# Side-chain swaps in a minibinder for a DUF6314 protein

The target is a DUF6314 domain-containing protein from Rhodobacterales.

Target sequence: MTARNINAFAGGWRISRVITDRRAGTMGRFDGRADLRADPAGGLIWEETGQLRLGDGPVLSATRRYLWQGQGARITVLFEDGRYFHDFDPSGAGAQAHHDCPPDVYDVVYDFADWPRWRCTWEVRGPRKDYRMESLHQPG

Starting binder: MSELEKEAEALARHMVDIKRRLAAPGEPIIFDLSNYDKFNPEEREELKRLVKEKLKEKYKEDIRLN

All structures and binding effects described here are computed rather than measured.

## The binder strand

Our calculations indicate that Phe31→Ala, in the binder's strand, disfavors complex formation. The phenyl ring rests on target Leu60 and Ala62, whereas alanine only grazes target Ser61, probably leaving a nonpolar patch uncovered. The starting design remains the incumbent, the best so far and the basis for the next swap.

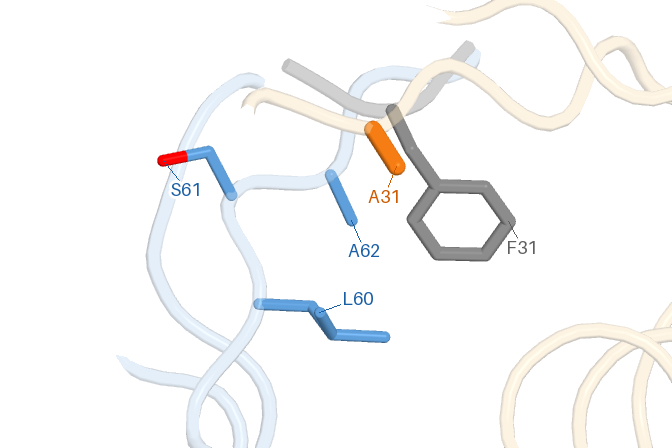
Phe31→Ala beside target Leu60, Ser61 and Ala62, with the old side chain gray, the new one orange and target residues blue. The close-ups each come from a single predicted structure, whose polar contacts are dashed; some don't hold up in repeat predictions, and the text doesn't count them.

Following Phe31→Arg, predicted binding is reduced. Arginine still reaches target Leu60 and Ala62, although binder His14 loses touch with Leu60. Reach alone seems insufficient, and the patch appears to prefer a large nonpolar group.

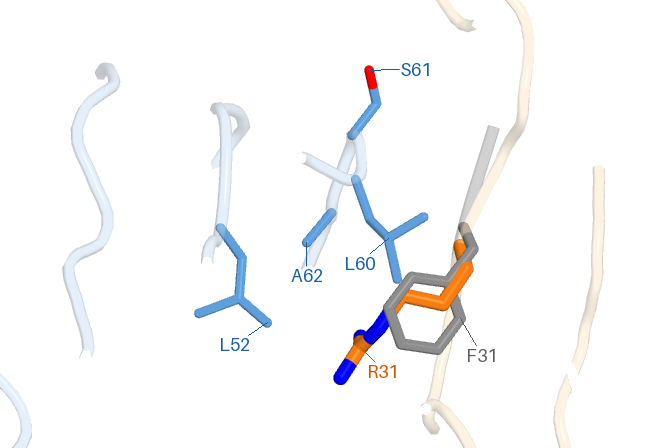
Phe31→Arg with target Leu52, Leu60, Ser61 and Ala62.

Per the model, Asp32→Asn moves binding neither up nor down, so the incumbent stands. Both residues hydrogen-bond to target Ser61 backbone to backbone, a strand pairing that needs no side-chain charge.

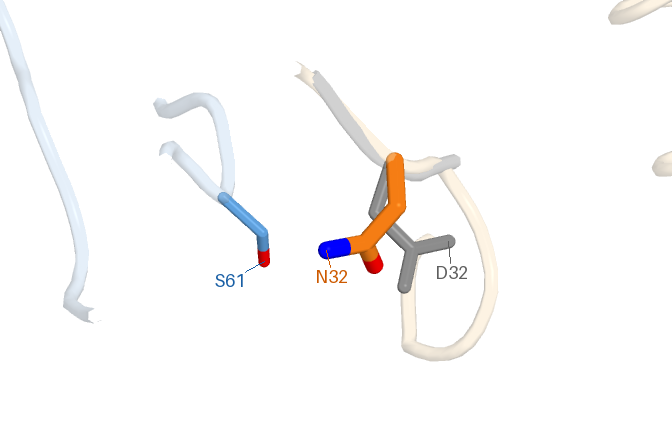
Asp32→Asn next to target Ser61.

## The C-terminal loop

With Arg64→Asn, the binder is expected to grip the target about as well as before. Asparagine removes a positive charge near target Arg65 but forms no lasting contact, and it is not kept.

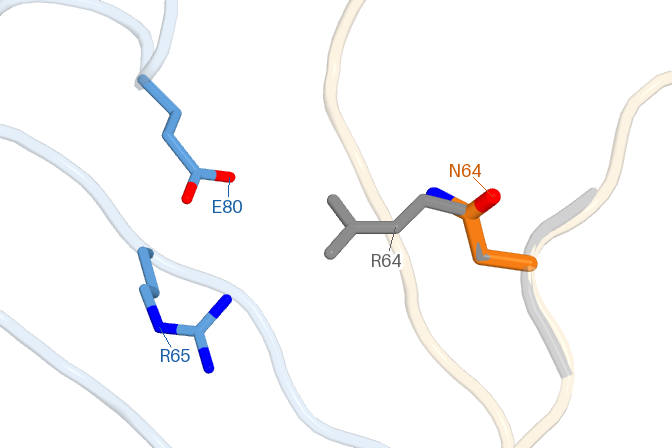
Binder Arg64→Asn near target Arg65 and Glu80.

The charge reversal Arg64→Glu seems not to matter for predicted binding either. Glutamate could in principle pair with target Arg65, yet it finds no stable partner. The original repulsion probably costs little, and arginine stays.

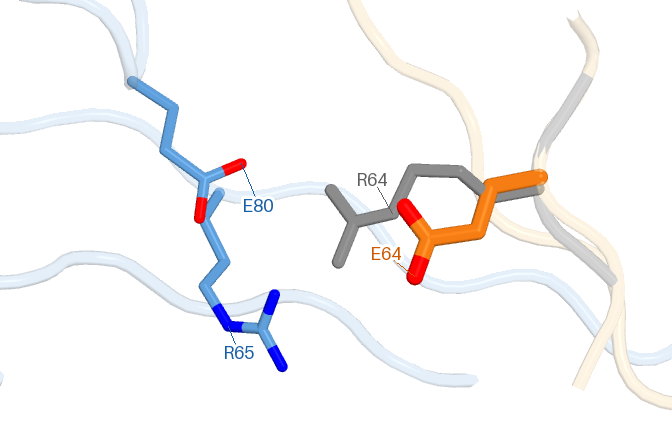
Binder Arg64→Glu near target Arg65 and Glu80.

## The first helix and adjoining loop

Calculations indicate that Leu22→Arg, at the end of the first helix, disfavors the complex. Leucine nestles among target Ile19, Leu54, Tyr131 and Met133. Arginine gains a salt bridge to target Asp21 but gives up Ile19 and Met133, apparently a poor trade, and leucine is retained.

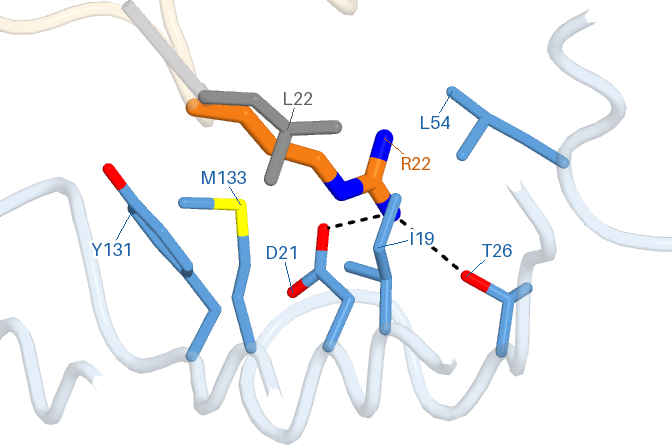
Leu22→Arg among target Ile19, Asp21, Leu54, Tyr131 and Met133.

After His14→Trp, in the same helix, modelled binding is essentially unaltered. Both rings touch target Pro58, and the indole exchanges target Leu60 for Leu54 and Gly57. Gains and losses may cancel, and the swap is not adopted.

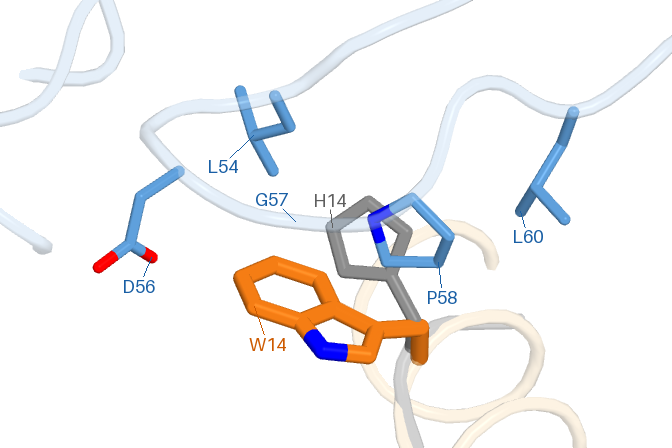
His14→Trp with target Leu54, Gly57, Pro58 and Leu60.

In the model, the loop swap Ala24→Gln leaves binding level with the incumbent. Either residue lies against target Phe79 and Tyr106, so the longer side chain finds no new partner. Alanine stays.

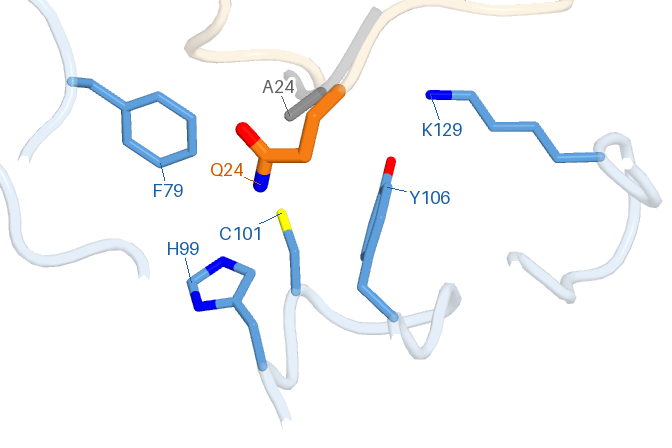
Binder Ala24→Gln with target Phe79, Cys101 and Tyr106.

With Arg21→Leu, near the helix end, the binder is predicted to grip the target far better. Arginine forms a salt bridge with target Asp21. Leucine instead fits against target Asp21, Leu54 and Tyr131 and makes a backbone hydrogen bond to target Lys129. Next door, binder Leu22 leaves target Leu54 and moves its backbone hydrogen bond from target Tyr131 to target Arg64, while binder Pro28 loses target Glu80. Burying nonpolar surface plausibly outweighs the lost ion pair, whose partners water can also satisfy. This design becomes the incumbent.

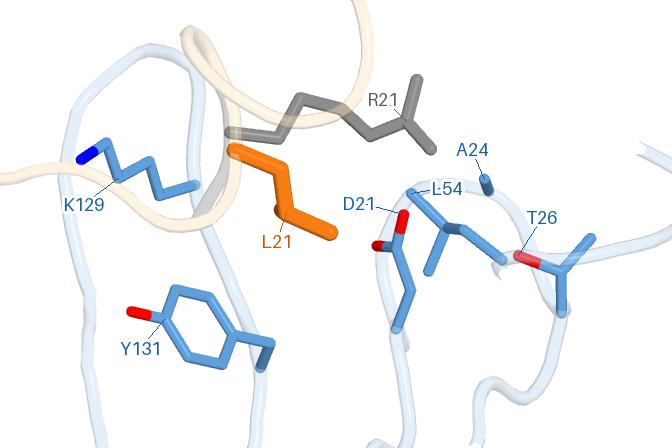
Binder Arg21→Leu among target Asp21, Leu54, Lys129 and Tyr131.

Asp17→Trp, one helical turn earlier, appears to make no difference to computed binding. Tryptophan leans on target Leu54, which aspartate only brushes, but binder Leu21 loses its own contact there. One contact may simply replace another, and the incumbent holds.

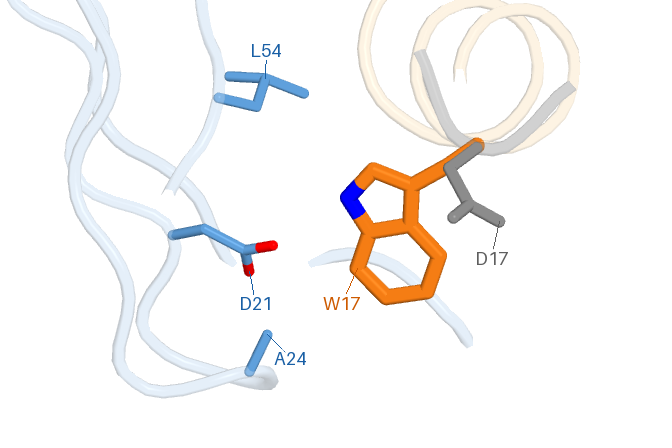
Asp17→Trp with target Asp21, Ala24 and Leu54.

Our calculations find Asp17→Glu neutral toward complex formation. The longer acid makes no persistent contact with the target and is not carried forward.

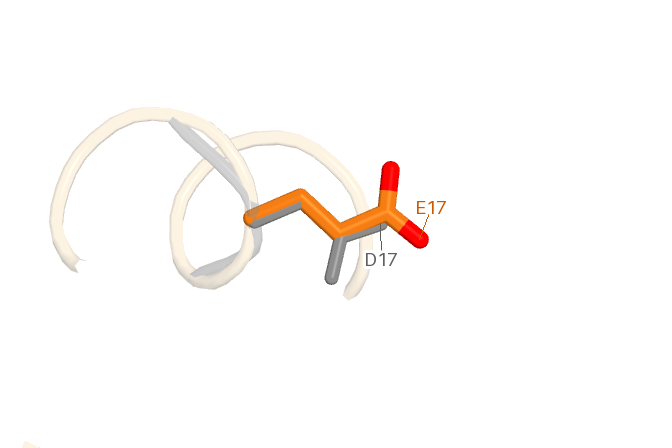
Asp17→Glu, with no target residue near enough to be drawn.

Following Leu22→Asp, predicted binding is sharply reduced. Aspartate forms a salt bridge with target Arg64 but loses leucine's packing against target Ile19, Leu52 and Tyr131. The backbone hydrogen bonds of binder residues 21 to 23 also shift to Tyr131. As with arginine here, an ion pair seems unable to replace nonpolar burial, and Leu22 stays.

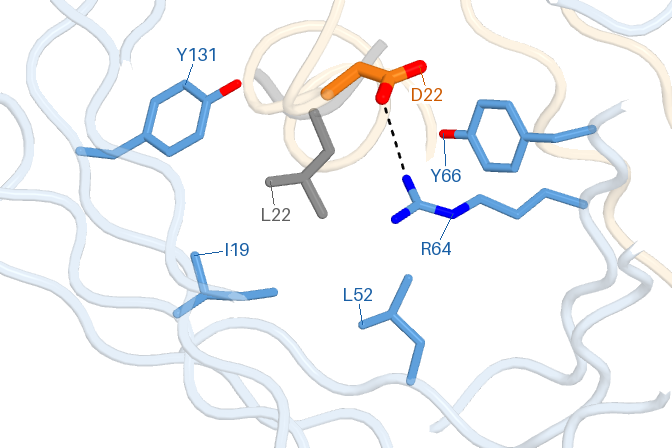
Leu22→Asp among target Ile19, Leu52, Arg64 and Tyr131.

## Sites across the loops, strand and helix

Per the model, binding after Arg64→Ile neither rises nor falls. In the incumbent, this binder arginine sits near target Arg65 and also forms a salt bridge with target Glu80. Isoleucine drops both the repulsion and the attraction, which may offset each other, and it is not kept.

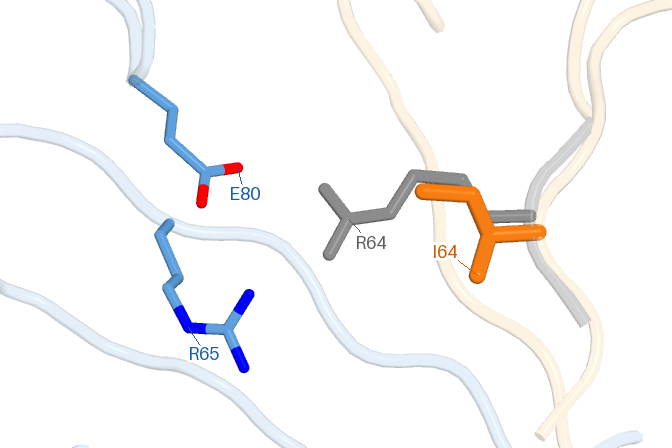
Binder Arg64→Ile near target Arg65 and Glu80.

With Leu21→Gln, the binder's modelled grip is far worse. Glutamine only skims target Asp21, Ala24, Lys129 and Tyr131, losing leucine's close packing and the backbone hydrogen bond to Lys129. The two side chains are similar in size, which points to polarity as the cause. Leu21 is retained.

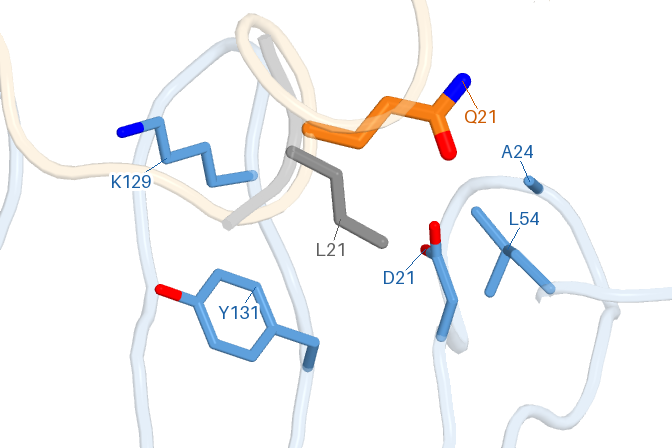
Binder Leu21→Gln with target Asp21, Ala24, Leu54, Lys129 and Tyr131.

Ile30→Val, in the strand, seems immaterial to predicted binding. The main-chain hydrogen bond with target Thr63 survives, as might be expected when one β-branched residue replaces another. The incumbent is unchanged.

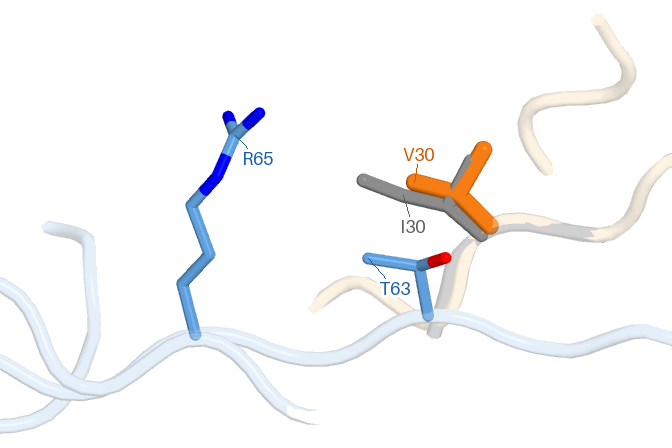
Ile30→Val beside target Thr63 and Arg65.

The calculations indicate that Leu33→Tyr, in the loop after the strand, disfavors complex formation, so leucine stays. Neither residue touches the target consistently, and the contacts do not explain the loss.

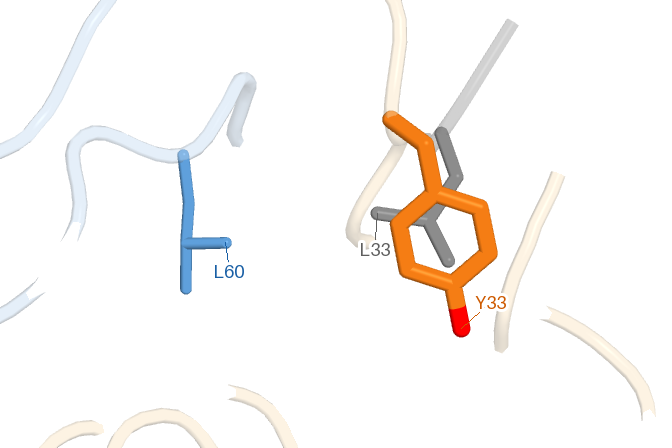
Leu33→Tyr with target Leu60.

After Leu21→Glu, computed binding is reduced, and the swap is dropped. Glutamate loses leucine's packing and places a negative charge near target Asp21. This again suggests a nonpolar preference, although the contacts do not explain why the penalty is smaller than for glutamine.

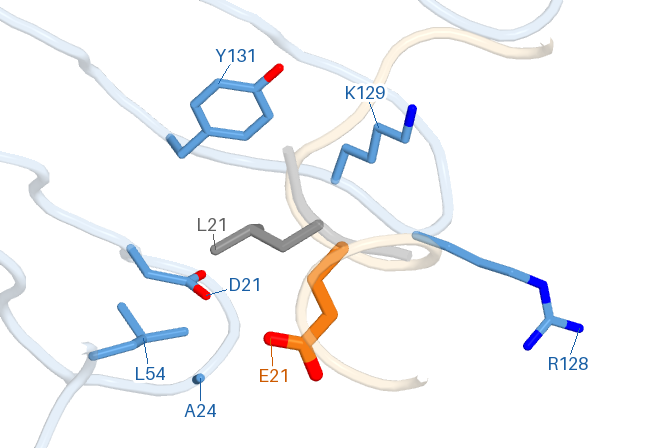
Binder Leu21→Glu with target Asp21, Leu54, Lys129 and Tyr131.

According to the model, Ala10→Ile, earlier in the first helix, moves binding upward relative to the incumbent. Alanine makes no lasting contact, whereas isoleucine reaches Pro58 in a target loop. It probably extends the nonpolar cover that binder Leu11 and His14 give this proline. The design becomes the incumbent.

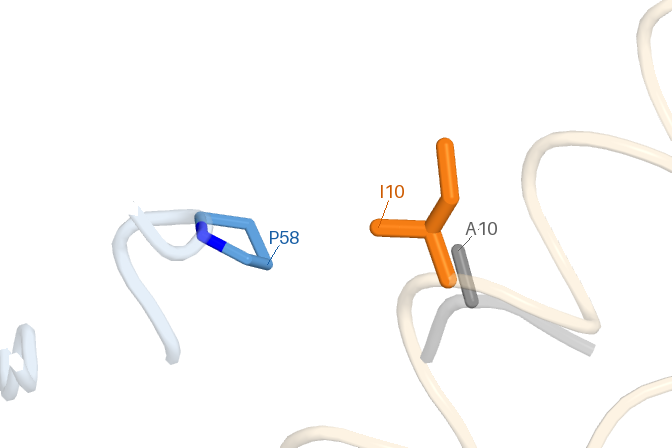
Ala10→Ile beside target Pro58.

## The complete interface

The best design carries Arg21→Leu and Ala10→Ile. It is predicted to bind far better than the starting binder, and its interface is modelled with confidence.

Final binder: MSELEKEAEILARHMVDIKRLLAAPGEPIIFDLSNYDKFNPEEREELKRLVKEKLKEKYKEDIRLN

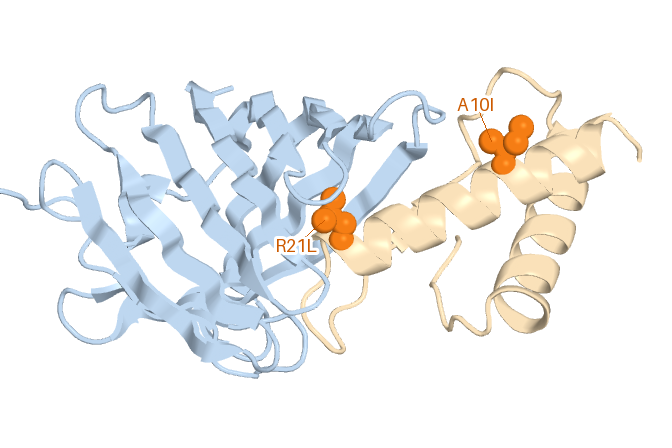
The final complex, with the target pale blue, the binder pale orange and the side chains that differ from the start as orange spheres.

The predictions favor nonpolar side chains at binder positions 21 and 22, where a pair of leucines covers target Ile19, Leu52, Leu54 and Tyr131. They also favor a large hydrophobic residue such as phenylalanine at 31, over target Leu60 and Ala62, and isoleucine rather than alanine at 10, against target Pro58.

Binder positions 30 and 32 pair with a target strand through the backbone and accept the conservative swaps tried. Binder Glu27 forms a salt bridge with target Arg64 and a hydrogen bond with target Tyr66, though no swap tests its contribution. The swaps at binder positions 14, 17, 24 and 64 make little predicted difference.

The predictions argue against polar or charged residues at binder positions 21 and 22, even where a salt bridge can form, against alanine or arginine at 31, and against tyrosine at 33.